User: The target is a carboxypeptidase regulatory-like domain-containing protein from Escherichia coli.

Target sequence: MSVVVSGTLKTPDGAVVSGAHITLTALTVSPDALSGTSASAVTTASGYYGMTMEPGEYAVSVSVKGKNSVYGRIRIEGTESSVTLNMLLRRSLVEVSIP

Starting nanobody, numbered sequentially: QVQLVESGGGLVQAGDSLTLSCAASGRTSIIISMGWFRQHPGKEREFVASIILGDGSTYYADSVKGRFTISRDDVKNMVYLQMNSLKPEDTAVYYCAAARAHYLGGSPANYAYWGQGTQVTVSS

Predicted starting complex, target first:
Amino acid sequence: MSVVVSGTLKTPDGAVVSGAHITLTALTVSPDALSGTSASAVTTASGYYGMTMEPGEYAVSVSVKGKNSVYGRIRIEGTESSVTLNMLLRRSLVEVSIP
Amino acid sequence: QVQLVESGGGLVQAGDSLTLSCAASGRTSIIISMGWFRQHPGKEREFVASIILGDGSTYYADSVKGRFTISRDDVKNMVYLQMNSLKPEDTAVYYCAAARAHYLGGSPANYAYWGQGTQVTVSS
Repeated sequence: MSVVVSGTLKTPDGAVVSGAHITLTALTVSPDALSGTSASAVTTASGYYGMTMEPGEYAVSVSVKGKNSVYGRIRIEGTESSVTLNMLLRRSLVEVSIP
Repeated sequence: QVQLVESGGGLVQAGDSLTLSCAASGRTSIIISMGWFRQHPGKEREFVASIILGDGSTYYADSVKGRFTISRDDVKNMVYLQMNSLKPEDTAVYYCAAARAHYLGGSPANYAYWGQGTQVTVSS
């Protein structure tokens, strides 16, 4: 089931980050899976981002003013009603079974 | 899964106003933004306006800024395009579109769902 990934992109100081390009690149470990499929979104003036994603694993990158940063990997189960990117990234860092 | 239906097109004179409506139905919860495109005869579709449903941000093509206004009614799942001070150059088929993410630049390729289009003809 498709999942809405949305929220507000902020610096650690709490300032909103507008015009940032967030890219989720599908990861594949199977010869039958499509690799390199990606979805991206740009943050609004309020820092809002939103994208509707299919279940799977994704590499997360963010580009601000042409400078890319890779933030890690996330897993979208397809059972989430709505989640932020930070919640998905934090979930991956625990490295245990997801409930 | 998402269906979009436009209405409100027609024949008007230069200087007139016209309101287009777009009704969204189906799995509307997956829509991040909605917008309007138009296609002049023999040309590619061009971006007109969009609205981000999550925060209400609006975007306009330079050619319509100040004359057109995009708005929404979340209760009715409707998006509107108020077109004022119409010019013959605004004559086109207008399409409602919906996207699963917010993108810059207004490319038609970024929109997953489309209406059938409604004709707007502005006579001089």

Model: All structures and outcomes here are computed rather than measured, and real binding may differ.

User: Take the starting nanobody as the reference. Is swapping its I to S at position 30, H to F at 102, G to S at 106 and A to K at 112 predicted to weaken or strengthen binding?

Model: Weaken it greatly, by prediction. In the reference, I30 in CDR1 rests on target T52, and H102 in CDR3 forms backbone hydrogen bonds with target V42 and G50; G106 and A112 make no lasting contact. The variant has no reliable pose, and no single swap can be blamed.

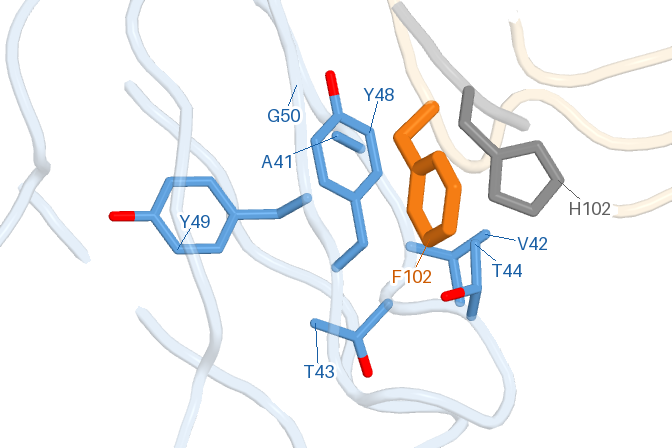
H to F at 102, overlaid on the reference pose near target V42, T44 and G50, with the old side chain gray, the new orange and target residues blue. Here and below, any dashes link polar atoms that lie close in one sampled model; some don't hold up in repeat predictions, and the text doesn't count them.

User: How does modelled binding compare after I to L at positions 30 and 32, I to V at 52 and L to W at 104?

Model: It is predicted to be far worse. The original residues lie against the target: I30 on T52, I32 on G50 and M51, I52 on Y48, and L104 on V42. The replacements stay hydrophobic but change shape, and the model cannot place the variant with confidence.

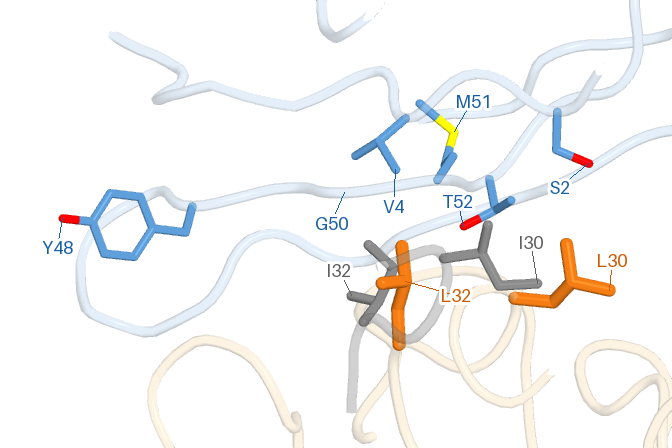
I to L at 30 and 32, near target G50, M51 and T52.

User: Might the design with D to W at position 55 be expected to bind more poorly?

Model: Yes, much poorer binding is expected. D55 in CDR2 hydrogen-bonds to target T44 and S46 and lies against T44 and Y48. No dependable pose remains, plausibly because tryptophan cannot accept hydrogen bonds from those hydroxyls as a carboxylate can.

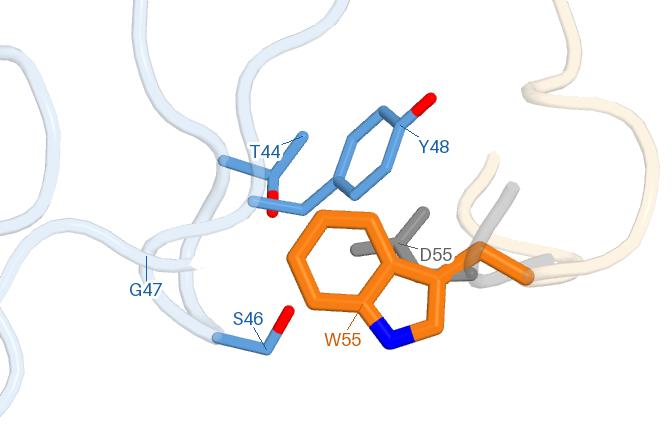
D to W at 55, overlaid on the reference pose near target T44, S46 and Y48.

User: With I to L at position 30 alone, is predicted binding weaker or stronger?

Model: Probably neither; the predictions are roughly equal. Leucine keeps the packing and backbone hydrogen bond with target T52 and also reaches target S2, without evident benefit. The reference stays.

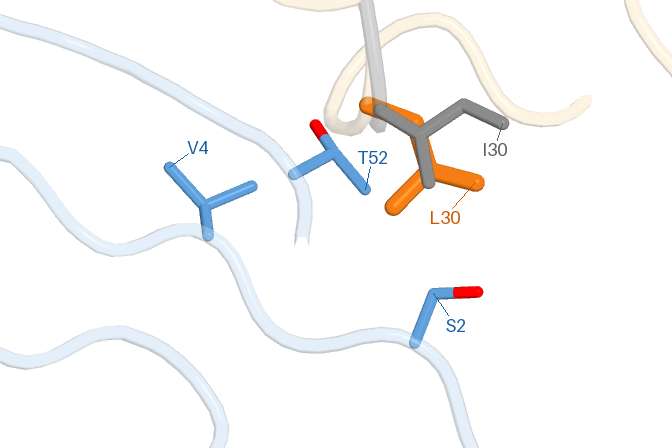
I to L at 30, near target S2 and T52.

User: How does D to L at position 55 compare?

Model: Its predicted binding is far worse, with no trustworthy pose. Leucine is close to aspartate in shape but cannot hydrogen-bond to target T44 and S46. This suggests that tryptophan's problem is lost polarity rather than bulk alone.

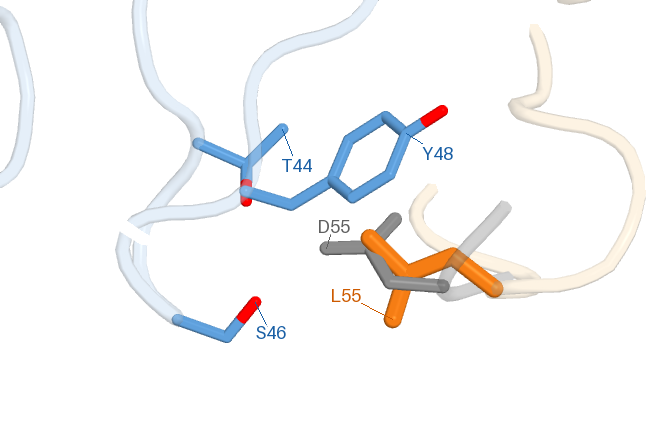
D to L at 55, overlaid on the reference pose near target T44, S46 and Y48.

User: Might A to I at position 101 be expected to weaken binding?

Model: Yes, a large loss is expected. A101 in CDR3 sits against target M51, between binder residues whose backbones bond to the target. The variant's placement is uncertain; a larger, branched side chain may hold those backbones away.

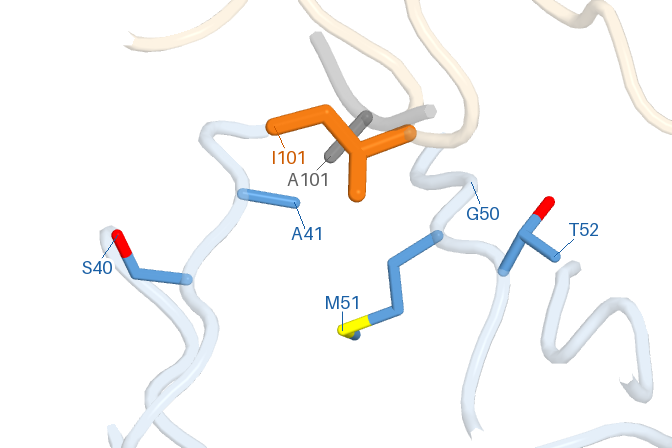
A to I at 101, overlaid on the reference pose near target G50, M51 and T52.

User: Is computed binding weaker or stronger with I to K at position 30, G to T at 54, R to Q at 100 and A to D at 101?

Model: Much weaker, the model suggests, and no clear pose emerges. In the reference, binder G54 only grazes target Y48, but R100 forms a salt bridge with target E54. Glutamine lacks that charge, while aspartate at 101 would put a charge against nonpolar target M51. Either could hurt, though neither is isolated.

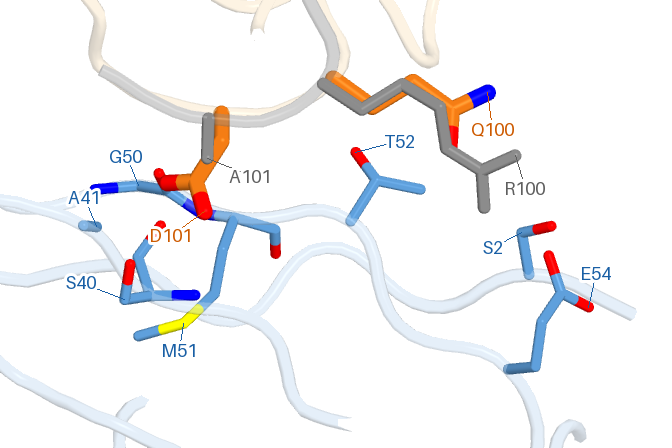
A to D at 101 and R to Q at 100, overlaid on the reference pose near target M51, T52 and E54.

User: How does the binder fare with R to K at position 27, G to V at 54, Y to S at 59 and Y to H at 103?

Model: Far worse in the model, without a credible pose. The original residues only brush the target: R27 at M1 and S2, G54 at Y48, Y59 at T44 and A45, and Y103 at S40 and V42. Such light contacts don't explain the loss.

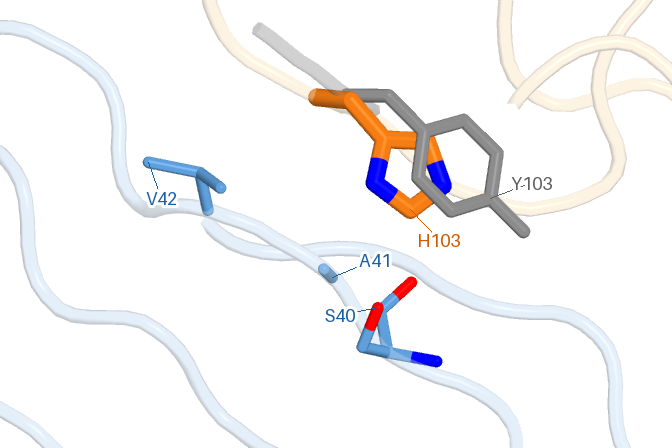
Y to H at 103, near target S40, A41 and V42.

User: Might the design with R to W at position 27, D to Y at 55, Y to L at 59 and L to V at 104 be expected to bind more poorly?

Model: Yes, far poorer binding is expected, and the pose is unresolved. The carboxylate that bonds to target T44 and S46 is gone again. That could suffice, although the other swaps may contribute.

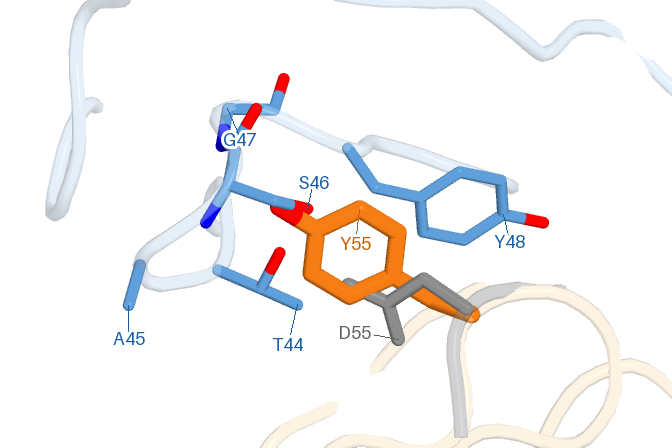
D to Y at 55, overlaid on the reference pose near target T44, S46 and Y48.

User: Would L to P at position 104 make predicted binding weaker or stronger?

Model: Stronger, according to the model. Proline sits against target V42 as leucine does, and neighboring binder Y103 now settles onto target H21 and V42. Proline restricts the backbone, so it may hold CDR3 in a suitable shape. This design becomes the reference.

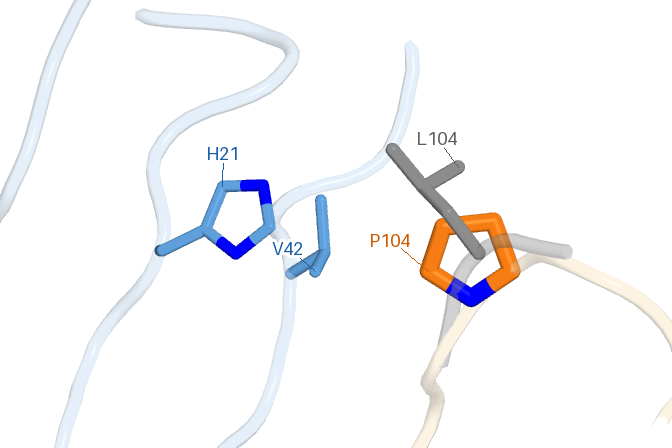
L to P at 104, near target H21 and V42.

User: How does modelled binding compare after I to R at position 30, M to V at 34, H to F at 102 and Y to P at 103?

Model: It is computed to be far worse, with no convincing pose. Binder M34 has no stable target contact, but H102 bonds through its backbone to target V42 and G50, and Y103 covers target H21 and V42. Proline beside P104 might distort this stretch, though the cause isn't isolated.

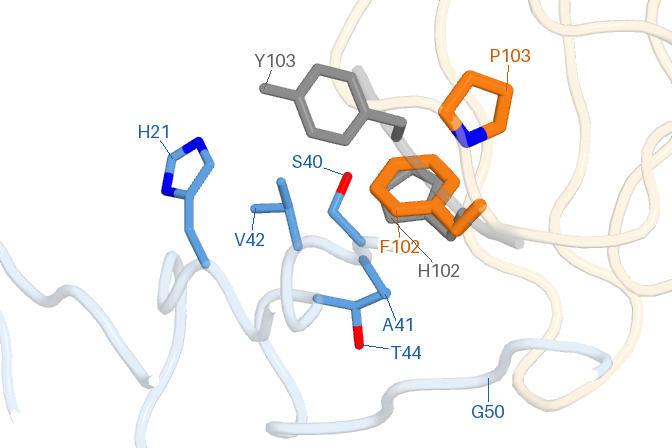
H to F at 102 and Y to P at 103, near target H21, V42 and G50.

User: Might the design with S to W at position 29, I to S at 30, Y to I at 103 and A to S at 109 be expected to bind more poorly?

Model: No; better binding is expected. W29 lies against target S2 and V4, where serine only skims V4. S30 packs less on target T52 but keeps the backbone hydrogen bond. I103 meets target S40 instead of H21 and V42, and position 109 still makes no regular contact. The gain belongs to the set, which carries forward into the reference.

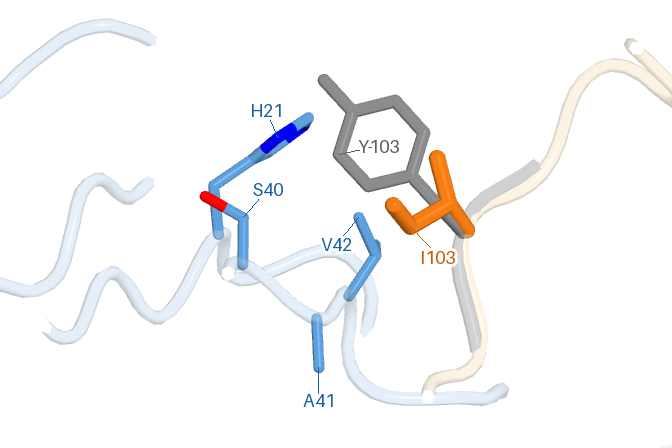
Y to I at 103, near target H21, S40 and V42.

User: With I to V at position 52, is predicted binding weaker or stronger?

Model: Stronger, by prediction. Isoleucine rests on target Y48, whereas valine reaches both Y48 and T44. The smaller side chain may let CDR2 sit closer, a benefit not apparent in the earlier combination containing this swap. This is the new reference.

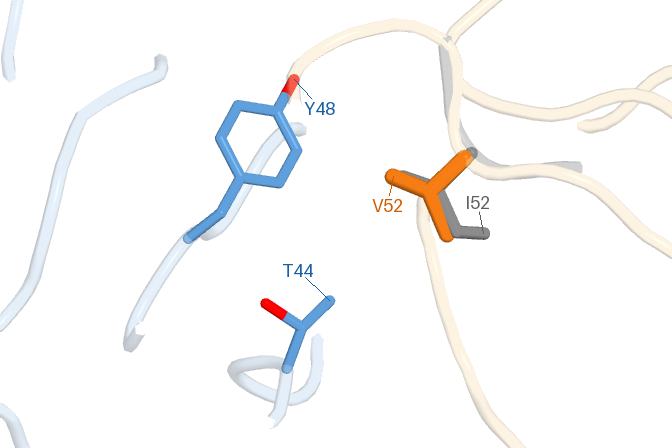
I to V at 52, near target T44 and Y48.

User: How does I to W at position 32 compare?

Model: Predicted binding is far worse. I32 in CDR1 fits against target G50 and M51, and glycine lets it approach the strand closely. The variant has no reliable pose, perhaps because the indole ring doesn't fit that space.

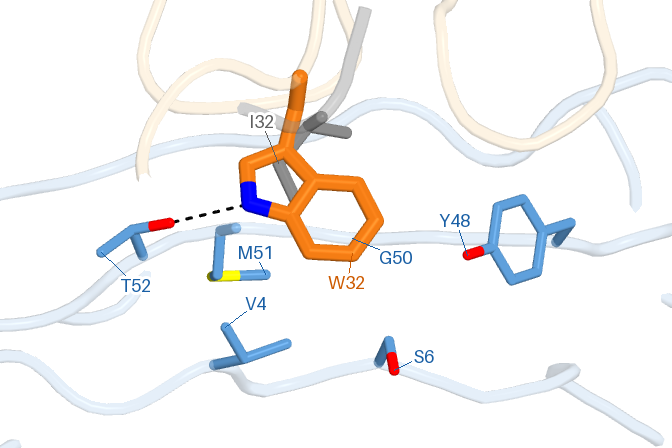
I to W at 32, near target G50 and M51.

User: Might R to A at position 27, I to F at 32, A to V at 101 and I to V at 103 be expected to weaken binding?

Model: Yes, a large drop is expected, with the placement uncertain. Binder R27 only grazes target S2, and I103 leans on target S40. The swaps at 32 and 101 both add bulk against target M51, so crowding is plausible but unproven.

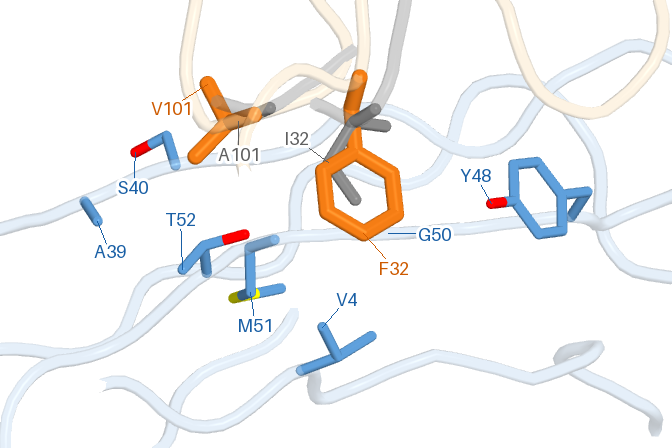
I to F at 32 and A to V at 101, near target G50 and M51.

User: Would H to M at position 102 make predicted binding weaker or stronger?

Model: Weaker, the model suggests. Methionine keeps the backbone hydrogen bonds with target V42 and G50 and the contact with target T44, and adds packing on V42. The contacts don't explain the decline; histidine's rigid, polar ring may suit the site better.

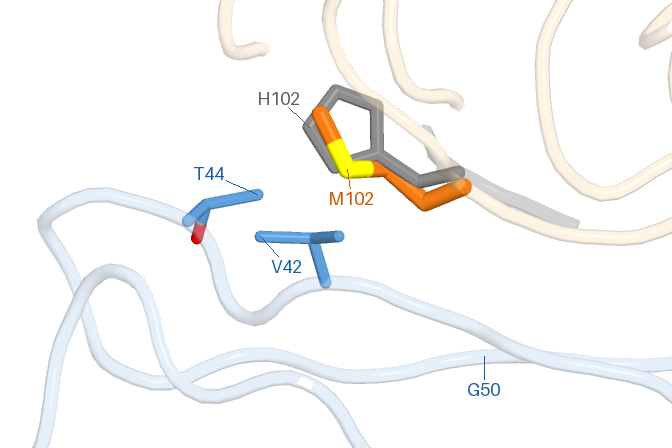
H to M at 102, near target V42, T44 and G50.

User: How does W to S at position 29 compare?

Model: It is predicted to bind comparably. Serine gives up tryptophan's packing on target S2 and V4 and only brushes V4, so the earlier gain probably owes little to W29. The reference keeps tryptophan.

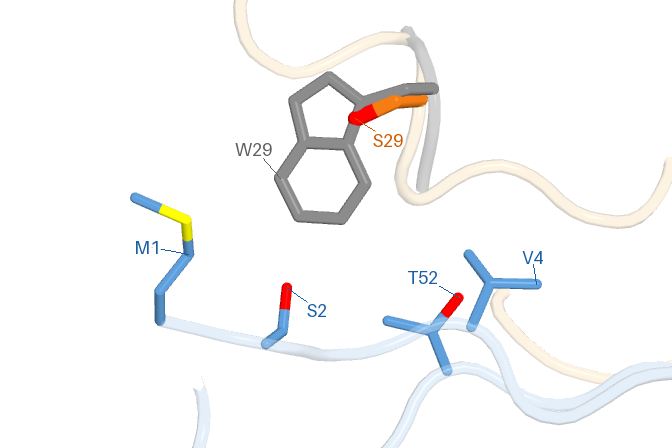
W to S at 29, near target S2 and V4.

User: Might the design with W to Y at position 29, D to P at 55, S to Y at 57 and Y to R at 59 be expected to bind more poorly?

Model: Yes, much poorer binding is expected, and no firm pose appears. Binder S57 and Y59 merely skim target T44, and position 29 tolerates serine. Losing D55's hydrogen bonds is the likeliest cause, though it isn't isolated here.

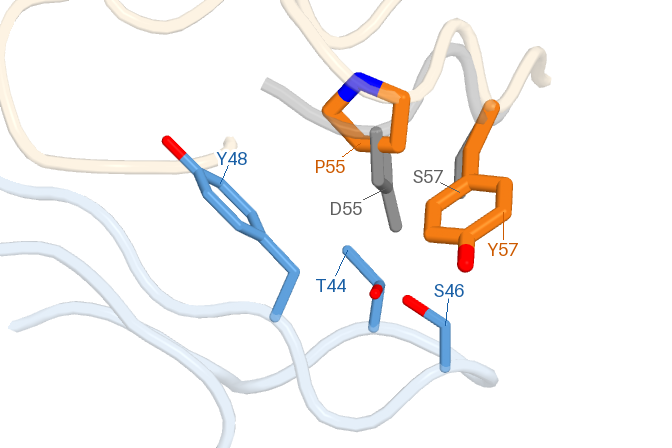
D to P at 55 and S to Y at 57, overlaid on the reference pose near target T44, S46 and Y48.

User: Which design is best overall?

Model: The one carrying S to W at 29, I to S at 30, I to V at 52, Y to I at 103, L to P at 104 and A to S at 109. It is predicted to bind far better than the start, with a confidently modelled interface.

Final sequence: QVQLVESGGGLVQAGDSLTLSCAASGRTWSIISMGWFRQHPGKEREFVASIVLGDGSTYYADSVKGRFTISRDDVKNMVYLQMNSLKPEDTAVYYCAAARAHIPGGSPSNYAYWGQGTQVTVSS

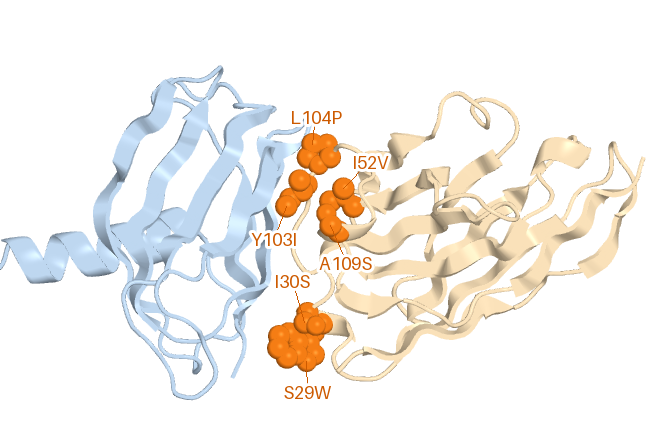
The final complex, with the target pale blue, the binder pale orange and side chains that differ from the start as orange spheres.

User: What does this target want from a binder?

Model: The predictions favor a close fit along its exposed strands. In CDR3, the backbones of R100 and H102 bond to target T52, V42 and G50, and R100's positive charge meets target E54. Small A101 suits target M51, histidine beats methionine at 102, and rigid P104 suits target V42, with I103 beside target S40.

In CDR2, they favor D55 as a hydrogen-bond acceptor for target T44 and S46, and compact V52 against target T44 and Y48. In CDR1, I32 fits target G50 and M51, while positions 29 and 30 are more forgiving, with the backbone at 30 bonding to target T52.

They argue against hydrophobic replacements for D55, added bulk at binder positions 32 and 101, and assuming that extra packing means a better design.